# Editing a nanobody against PhnA

A lysine sits on a loop of the bacterial protein PhnA, between a proline and a glycine. Nearby, strands mixing hydrophobic and charged side chains make up more of the site that this nanobody faces.

Target sequence: MVVKDSNGNQLNDGDSVSVIKDLSPKGAPTIKRGTKVKIRLTDNEEEVEGKVNGSMMVLRVEFLKKL

Starting nanobody: QVQLQESGGGLVQAGGSLRLSCAASGGTSSLQLMAWFRQAPGKAREFAAGIAVKNGATDYEDSVKGRFTISRDNAKNTMYLQMNSLKPEDTAVYYCAATRAYTDDDLSKESRYSYWGKGTQVTVSS

Here is the predicted structure of the unmutated complex.
């Protein structure tokens, strides 16, 4: 399983990524563009997880850019 | 790993009602969105209704607004689709879909959903 960011760059556990657009889910707080997240891989190649504002969150790789 | 199981499909006469259920298991406390998609014979799979798990916000495809109601029982980790005033064009395989990912506000995009049920057939006869 190979996990890639929005630009096709491979992601691994411990990588840092930046959010490439505001993520404003319906009725939930916004994660602003440019937010930096240290990630961990999941069992799904389209997602990673990482801590944002003190909470572990799952993020789609299409919204992430490897730093 | 989240698993989804649909039930409640069947044959119903036009004008009738059906309620679909989607039971979710495995890691369900982290779910962000759930939705129903449907695929009519010879057509692409399309969004029908979606619900944000945390606050209950909903969205509907225009063709089902006012006839379908999506809801969720948080204690049972079960999503429902109440389908009223059914028409022959509602005939389709209905799929339950879910994601754990924090996304944008577009519930209708199929690519947002990582977990899918096997589908349940709904047939509306005239």
């Amino acid at each position: 399983m190979v996990v890639k960011d929005s630009n096709g760059n491979q992601l691994n556990d411990g990588d840092s990524v930046s959010v490439i657009k505001d993520l404003s889910p319906k009725g939930a707080p916004t994660i602003k563009r440019g937010t930096k997240v240290k990630i961990r891989l999941t069992d799904n190649e389209e997602e990673v997880e990482g801590k944002v504002n003190g909470s572990m969150m799952v993020l789609r790789v299409e919204f992430l850019k490897k730093l | 790993q989240v698993q989804l199981q649909e039930s409640g499909g069947g044959l119903v006469q036009a004008g009738g009602s059906l309620r679909l259920s989607c039971a979710a298991s495995g890691g369900t406390s982290s779910l962000q969105l759930m939705a129903w998609f449907r695929q009519a014979p010879g057509k692409a799979r399309e969004f029908a209704a979606g619900i944000a798990v945390k606050n209950g916000a909903t969205d509907y495809e225009d063709s089902v607004k006012g006839r379908f109601t999506i809801s969720r029982d948080n204690a049972k980790n079960t999503m429902y689709l109440q389908m009223n005033s059914l028409k022959p064009e509602d005939t389709a395989v209905y799929y339950c879909a879910a994601t754990r990912a924090y996304t944008d506000d577009d519930l209708s995009k199929e690519s947002r959903y990582s977990y899918w049920g096997k589908g349940t057939q709904v047939t509306v006869s005239s």

All structures and binding outcomes here come from computation, not experiment. Numbering runs sequentially along each chain, with no antibody scheme. Target residues are marked "target"; all others belong to the binder. Each trial edits the template, the best design so far.

## Trial 1: Y102L and D104L

In CDR3, Y102 rests against target P25, A28, I31 and M57, while D104 forms a salt bridge with target K21. Carrying both leucines, the binder is predicted to attach less firmly. No reliable pose emerges, but leucine cannot supply the lost charge.

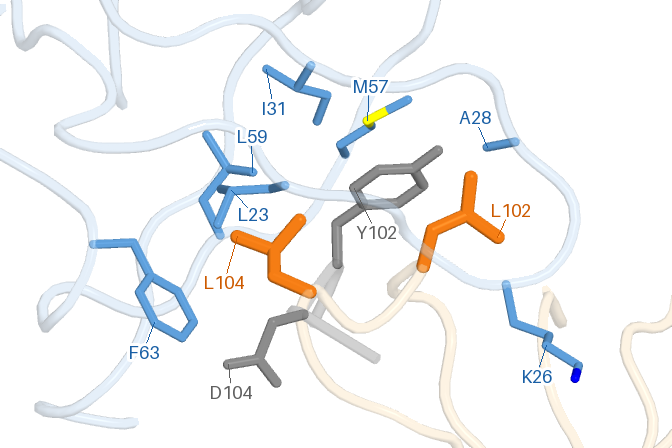
Y102L and D104L, with old side chains gray, new ones orange, and target residues including L23, I31 and F63 blue. Only one of the repeated predictions is pictured each time, with dashes for its possible hydrogen bonds; the text counts only contacts that most of the models share.

## Trial 2: Y102V and S111H

Y102 also hydrogen-bonds to the backbones of target P29 and V58, and the backbone of S111, in CDR3, bonds to target R60. So, variant versus template: the variant is predicted to bind far tighter, and becomes the template.

V102 keeps the backbone bond to target V58 and meets target L23. H111 adds a hydrogen bond to target E62, and D105 gains one to the loop lysine, target K26. Valine's preference for strand geometry may help, though either edit could be responsible.

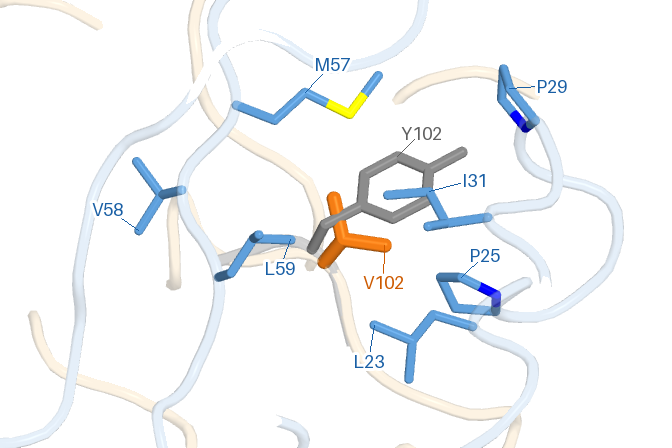
Y102V among target L23, P25, M57 and V58.

## Trial 3: D59H and S114H

D59 in CDR2 lies against target K26, and S114 in CDR3 grazes target N44 and E47. Predicted effect on the binder's hold: much looser. H114 bonds to target N44, but H59, D105 and L107 all lose target K26, which may outweigh that gain.

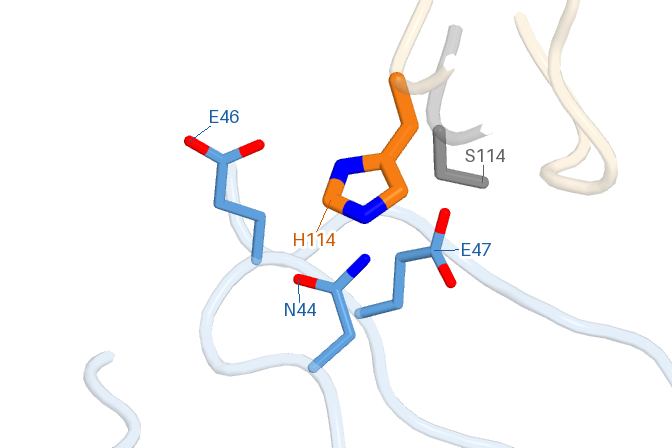
S114H beside target N44, E46 and E47.

## Trial 4: L33K and S114R

L33 in CDR1 brushes target P25, and S114 lies near target N44 and E47. This variant's computed binding is weaker than the template's. R114 pairs with target D43, while K33 finds no lasting partner. Target K26 trades CDR2 and CDR3 contacts for CDR1 contacts, suggesting a less favorable seating.

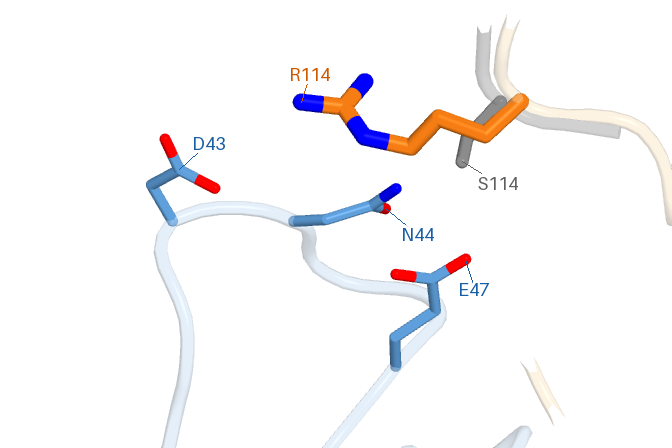
S114R beside target D43, N44 and E47.

## Trial 5: N55L and A101V

N55 in CDR2 skims target K26, G27 and A28, while A101 in CDR3 nestles against target V58 and R60. With these edits, the binder is expected to attach far less firmly. The pose is uncertain; a branched side chain may crowd the target strand.

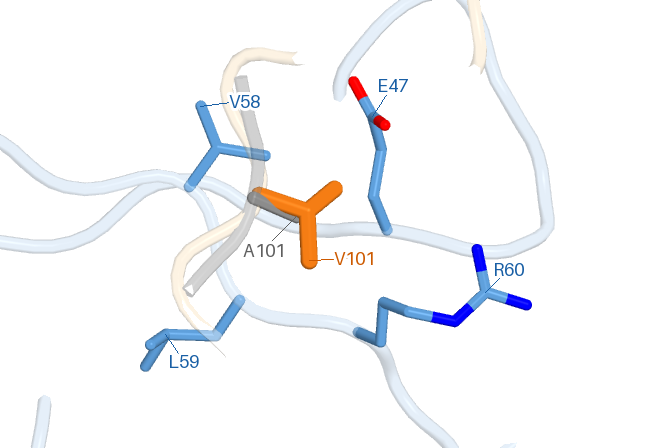
A101V near target E47, V58 and R60.

## Trial 6: N55Y and A101F

The same two residues, facing the target's loop and strand, become aromatic. Against the template, the variant is predicted to bind far more weakly. Again no dependable pose results, so crowding is only a possibility.

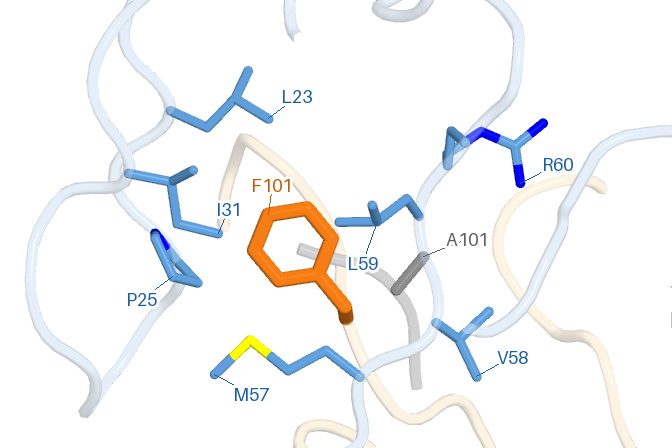
A101F with target M57, V58, L59 and R60.

## Trial 7: V102L and D105N

V102 touches target L23, and D105 in CDR3 bonds to the backbone of target K26. Modelled effect on the hold: looser. L102 contacts target P25, I31 and M57 instead, and N105 loses the hydrogen bond. Either shift could carry the cost.

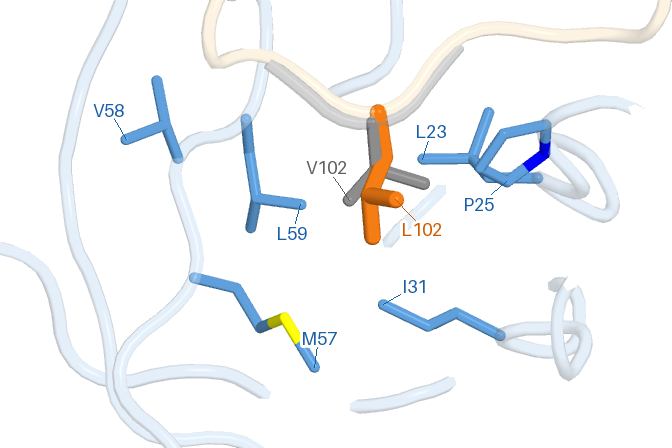
V102L among target L23, P25, I31 and M57.

## Trial 8: V102Y and H111N

V102 sits against target L23, and H111 bonds to target R60 and E62. Here predicted binding is far weaker than the template's. N111 keeps both bonds and Y102 spreads across the hydrophobic patch, but D105 loses target K26 and R112 its packing against target R60. Tyrosine's bulk may displace its neighbors, although the edits are not separated.

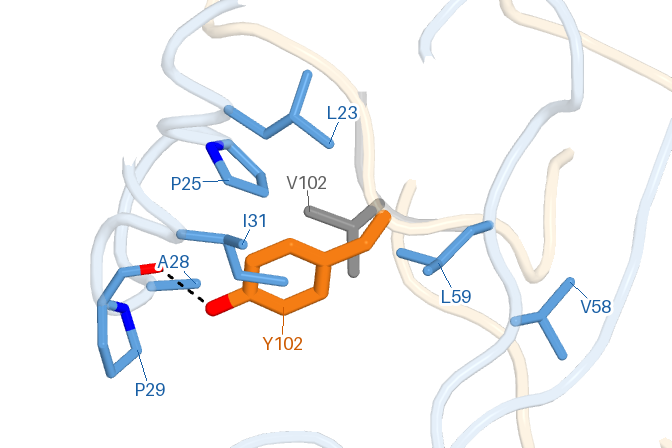
V102Y among target L23, P25, P29 and I31.

## Trial 9: D104E and H111R

D104 pairs with target K21, and H111 reaches target E62. Carrying these longer side chains, the binder is predicted to attach far less firmly. No trustworthy pose explains why. Glutamate preserves the charge, so reach may matter at one or both positions.

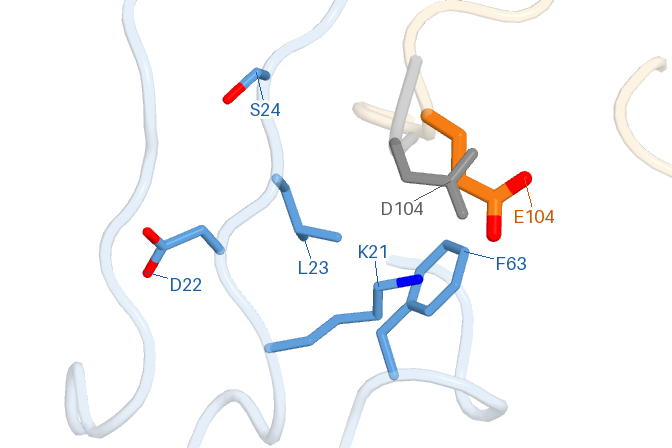
D104E beside target K21, S24 and F63.

## Trial 10: A57G and R112Y

A57 in CDR2 touches target K26. R112 in CDR3 forms a salt bridge with target E62 while lying against target F63 and the positively charged target R60. So, variant versus template: the variant binds far tighter in the model, and is carried forward.

Y112 retains the packing without the salt bridge, and G57 only brushes the lysine. Relief of charge repulsion is a plausible reason, though glycine's flexibility may contribute.

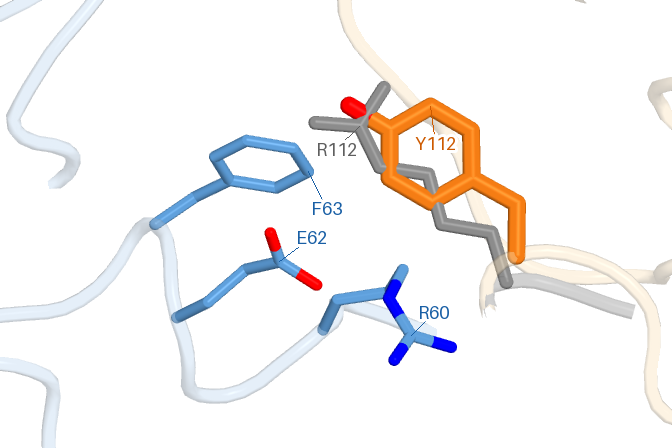
R112Y beside target R60, E62 and F63.

## Trial 11: A101F and Y112S

A101 rests on target V58 and R60, and Y112 on target R60 and F63. Predicted effect on the hold: much looser. The pose is unresolved, but the pair probably adds bulk where space is short while removing a useful ring.

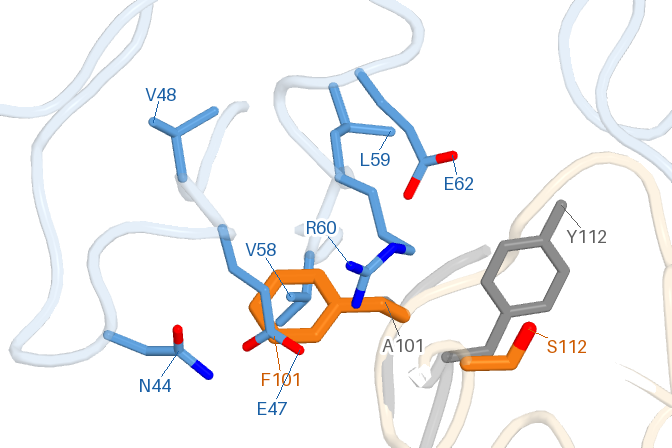
A101F and Y112S laid onto the earlier design's pose, near target E47, V58 and R60.

## Trial 12: A52V and H111K

A52 in CDR2 grazes target P25 and K26, and H111 hydrogen-bonds to target E62. This variant's computed binding is on par with that of the template, which stays. V52 fits closer against the loop and K111 forms a salt bridge with target E62. The contacts do not explain the lack of gain.

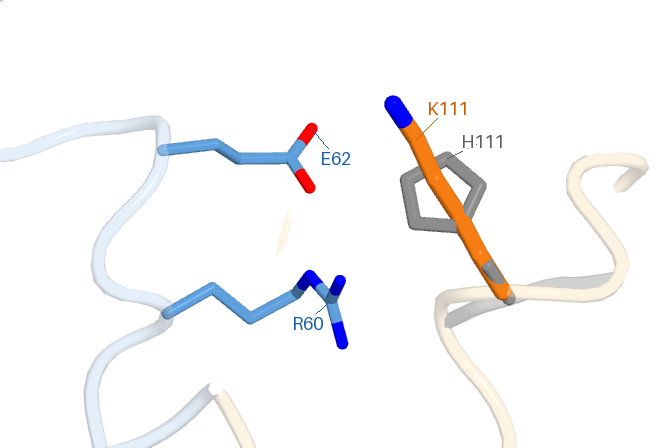
H111K beside target R60 and E62.

## Trial 13: G57A and H111S

G57 skims target K26, and H111 bonds to target R60 and E62. With both starting residues restored, the binder is expected to attach less firmly. A57 regains its packing, but S111 cannot reach target E62, a possible source of the loss.

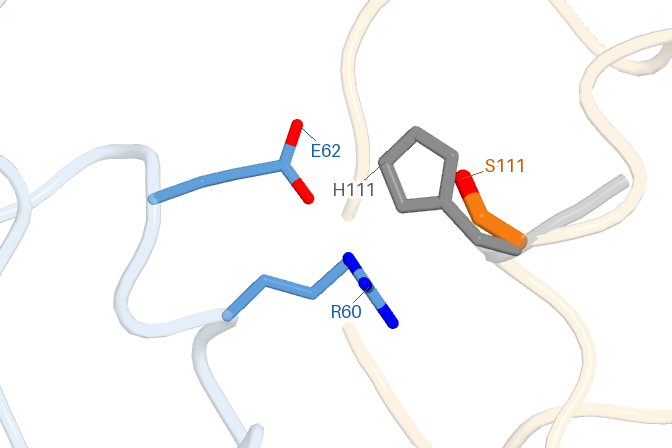
H111S beside target R60 and E62.

## Trial 14: D104S and S114K

D104 pairs with target K21, while S114 lightly touches target N44 and E47. Against the template, the variant is predicted to bind far more weakly. S104 touches target F63, and K114 pairs with target D43. The new salt bridge apparently cannot replace the old one.

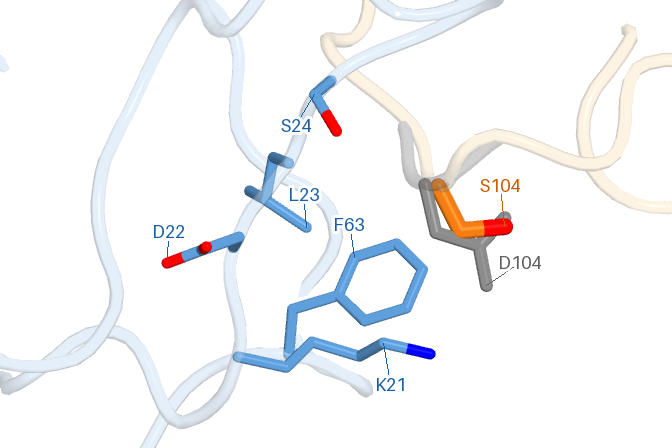
D104S beside target K21, S24 and F63.

## Trial 15: Q32R and T103E

Q32 in CDR1 has no stable contact, and T103 in CDR3 shares a backbone bond with target S24. Predicted effect on the hold: tighter, making this the template.

R32 and E103 both bond to the backbone of target K26, E103 leans on target P25, and D104 takes over the bond to target S24. Together, these long polar side chains seem to secure the target loop.

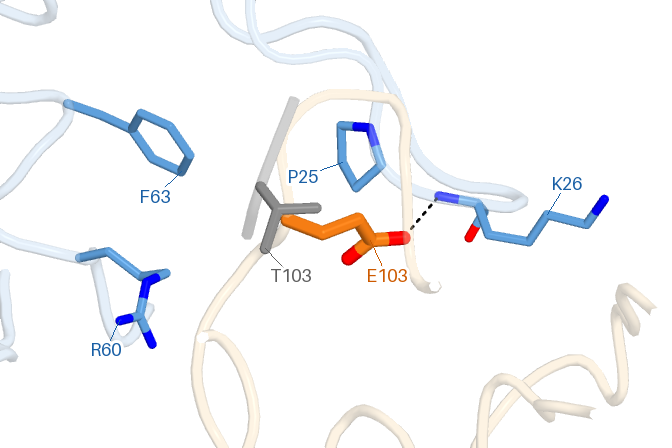
T103E near target P25 and K26.

## Trial 16: R32K and D104W

R32 bonds to the backbone of target K26, and D104 engages target K21, S24 and F63. This variant's modelled binding is far weaker than the template's. It has no convincing pose, but tryptophan cannot form the salt bridge, and lysine offers fewer hydrogen-bonding options than arginine.

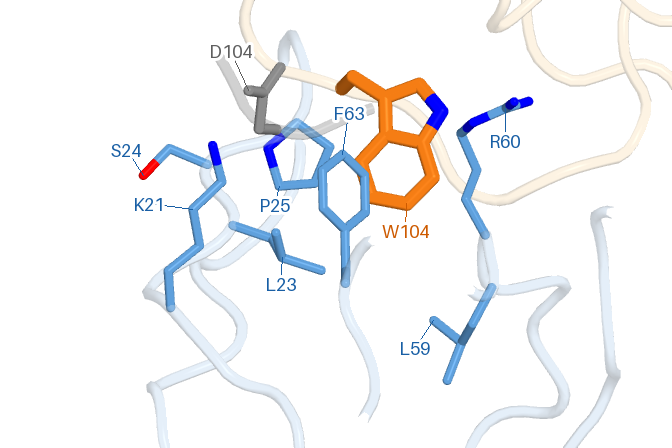
D104W laid onto the earlier design's pose, near target K21, S24 and F63.

## Trial 17: G57A and Y112R

G57 grazes target K26, and Y112 lies against target R60 and F63. Carrying both reversions, the binder is predicted to attach far less firmly. R112 pairs with target E62 but loses target R60, A57 finds no steady partner, and N55 and T58 lose their bonds to the target loop. Renewed repulsion and a disturbed CDR2 may both contribute.

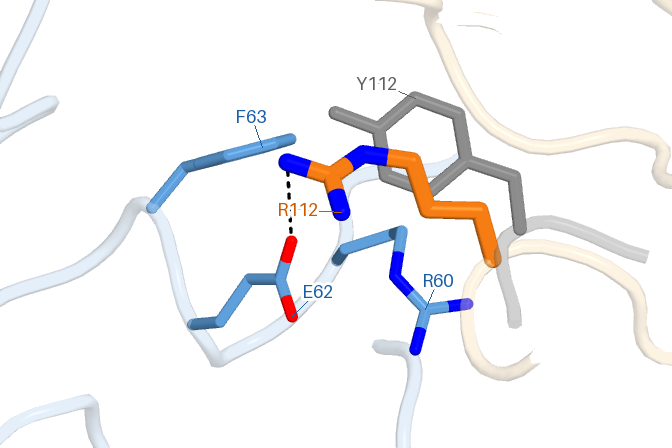
Y112R beside target R60, E62 and F63.

## The final design

The best design comes from trial 15 and carries Q32R, A57G, Y102V, T103E, S111H and R112Y. It is predicted to bind far more tightly than the starting nanobody.

Final sequence: QVQLQESGGGLVQAGGSLRLSCAASGGTSSLRLMAWFRQAPGKAREFAAGIAVKNGGTDYEDSVKGRFTISRDNAKNTMYLQMNSLKPEDTAVYYCAATRAVEDDDLSKEHYYSYWGKGTQVTVSS

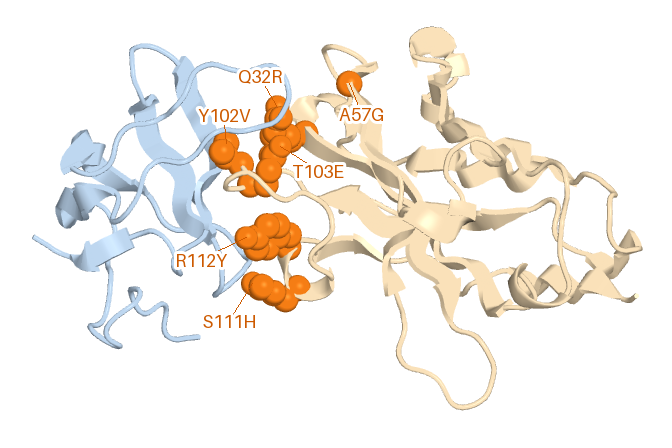
The final complex, with the target pale blue, the binder pale orange, and side chains that differ from the start as orange spheres.

## What PhnA wants from a binder

Because the edits come in pairs, preferences at single positions are inferences. Along the target strand around V58, the predictions favor a small A101 and a compact, hydrophobic V102. They favor aspartate at 104 facing target K21, and an uncharged aromatic at 112 against target R60 and F63. At 111, histidine suits target E62 and lysine appears tolerated, but reaching that glutamate does not guarantee a good result.

Around target K26, the predictions favor hydrogen bonds from R32, N55, T58 and E103, with glycine at 57. They disfavor variants that enlarge 55 and 101, replace D104, return arginine to 112, or put histidine, lysine or arginine at 114, where new contacts come alongside the loss of established ones.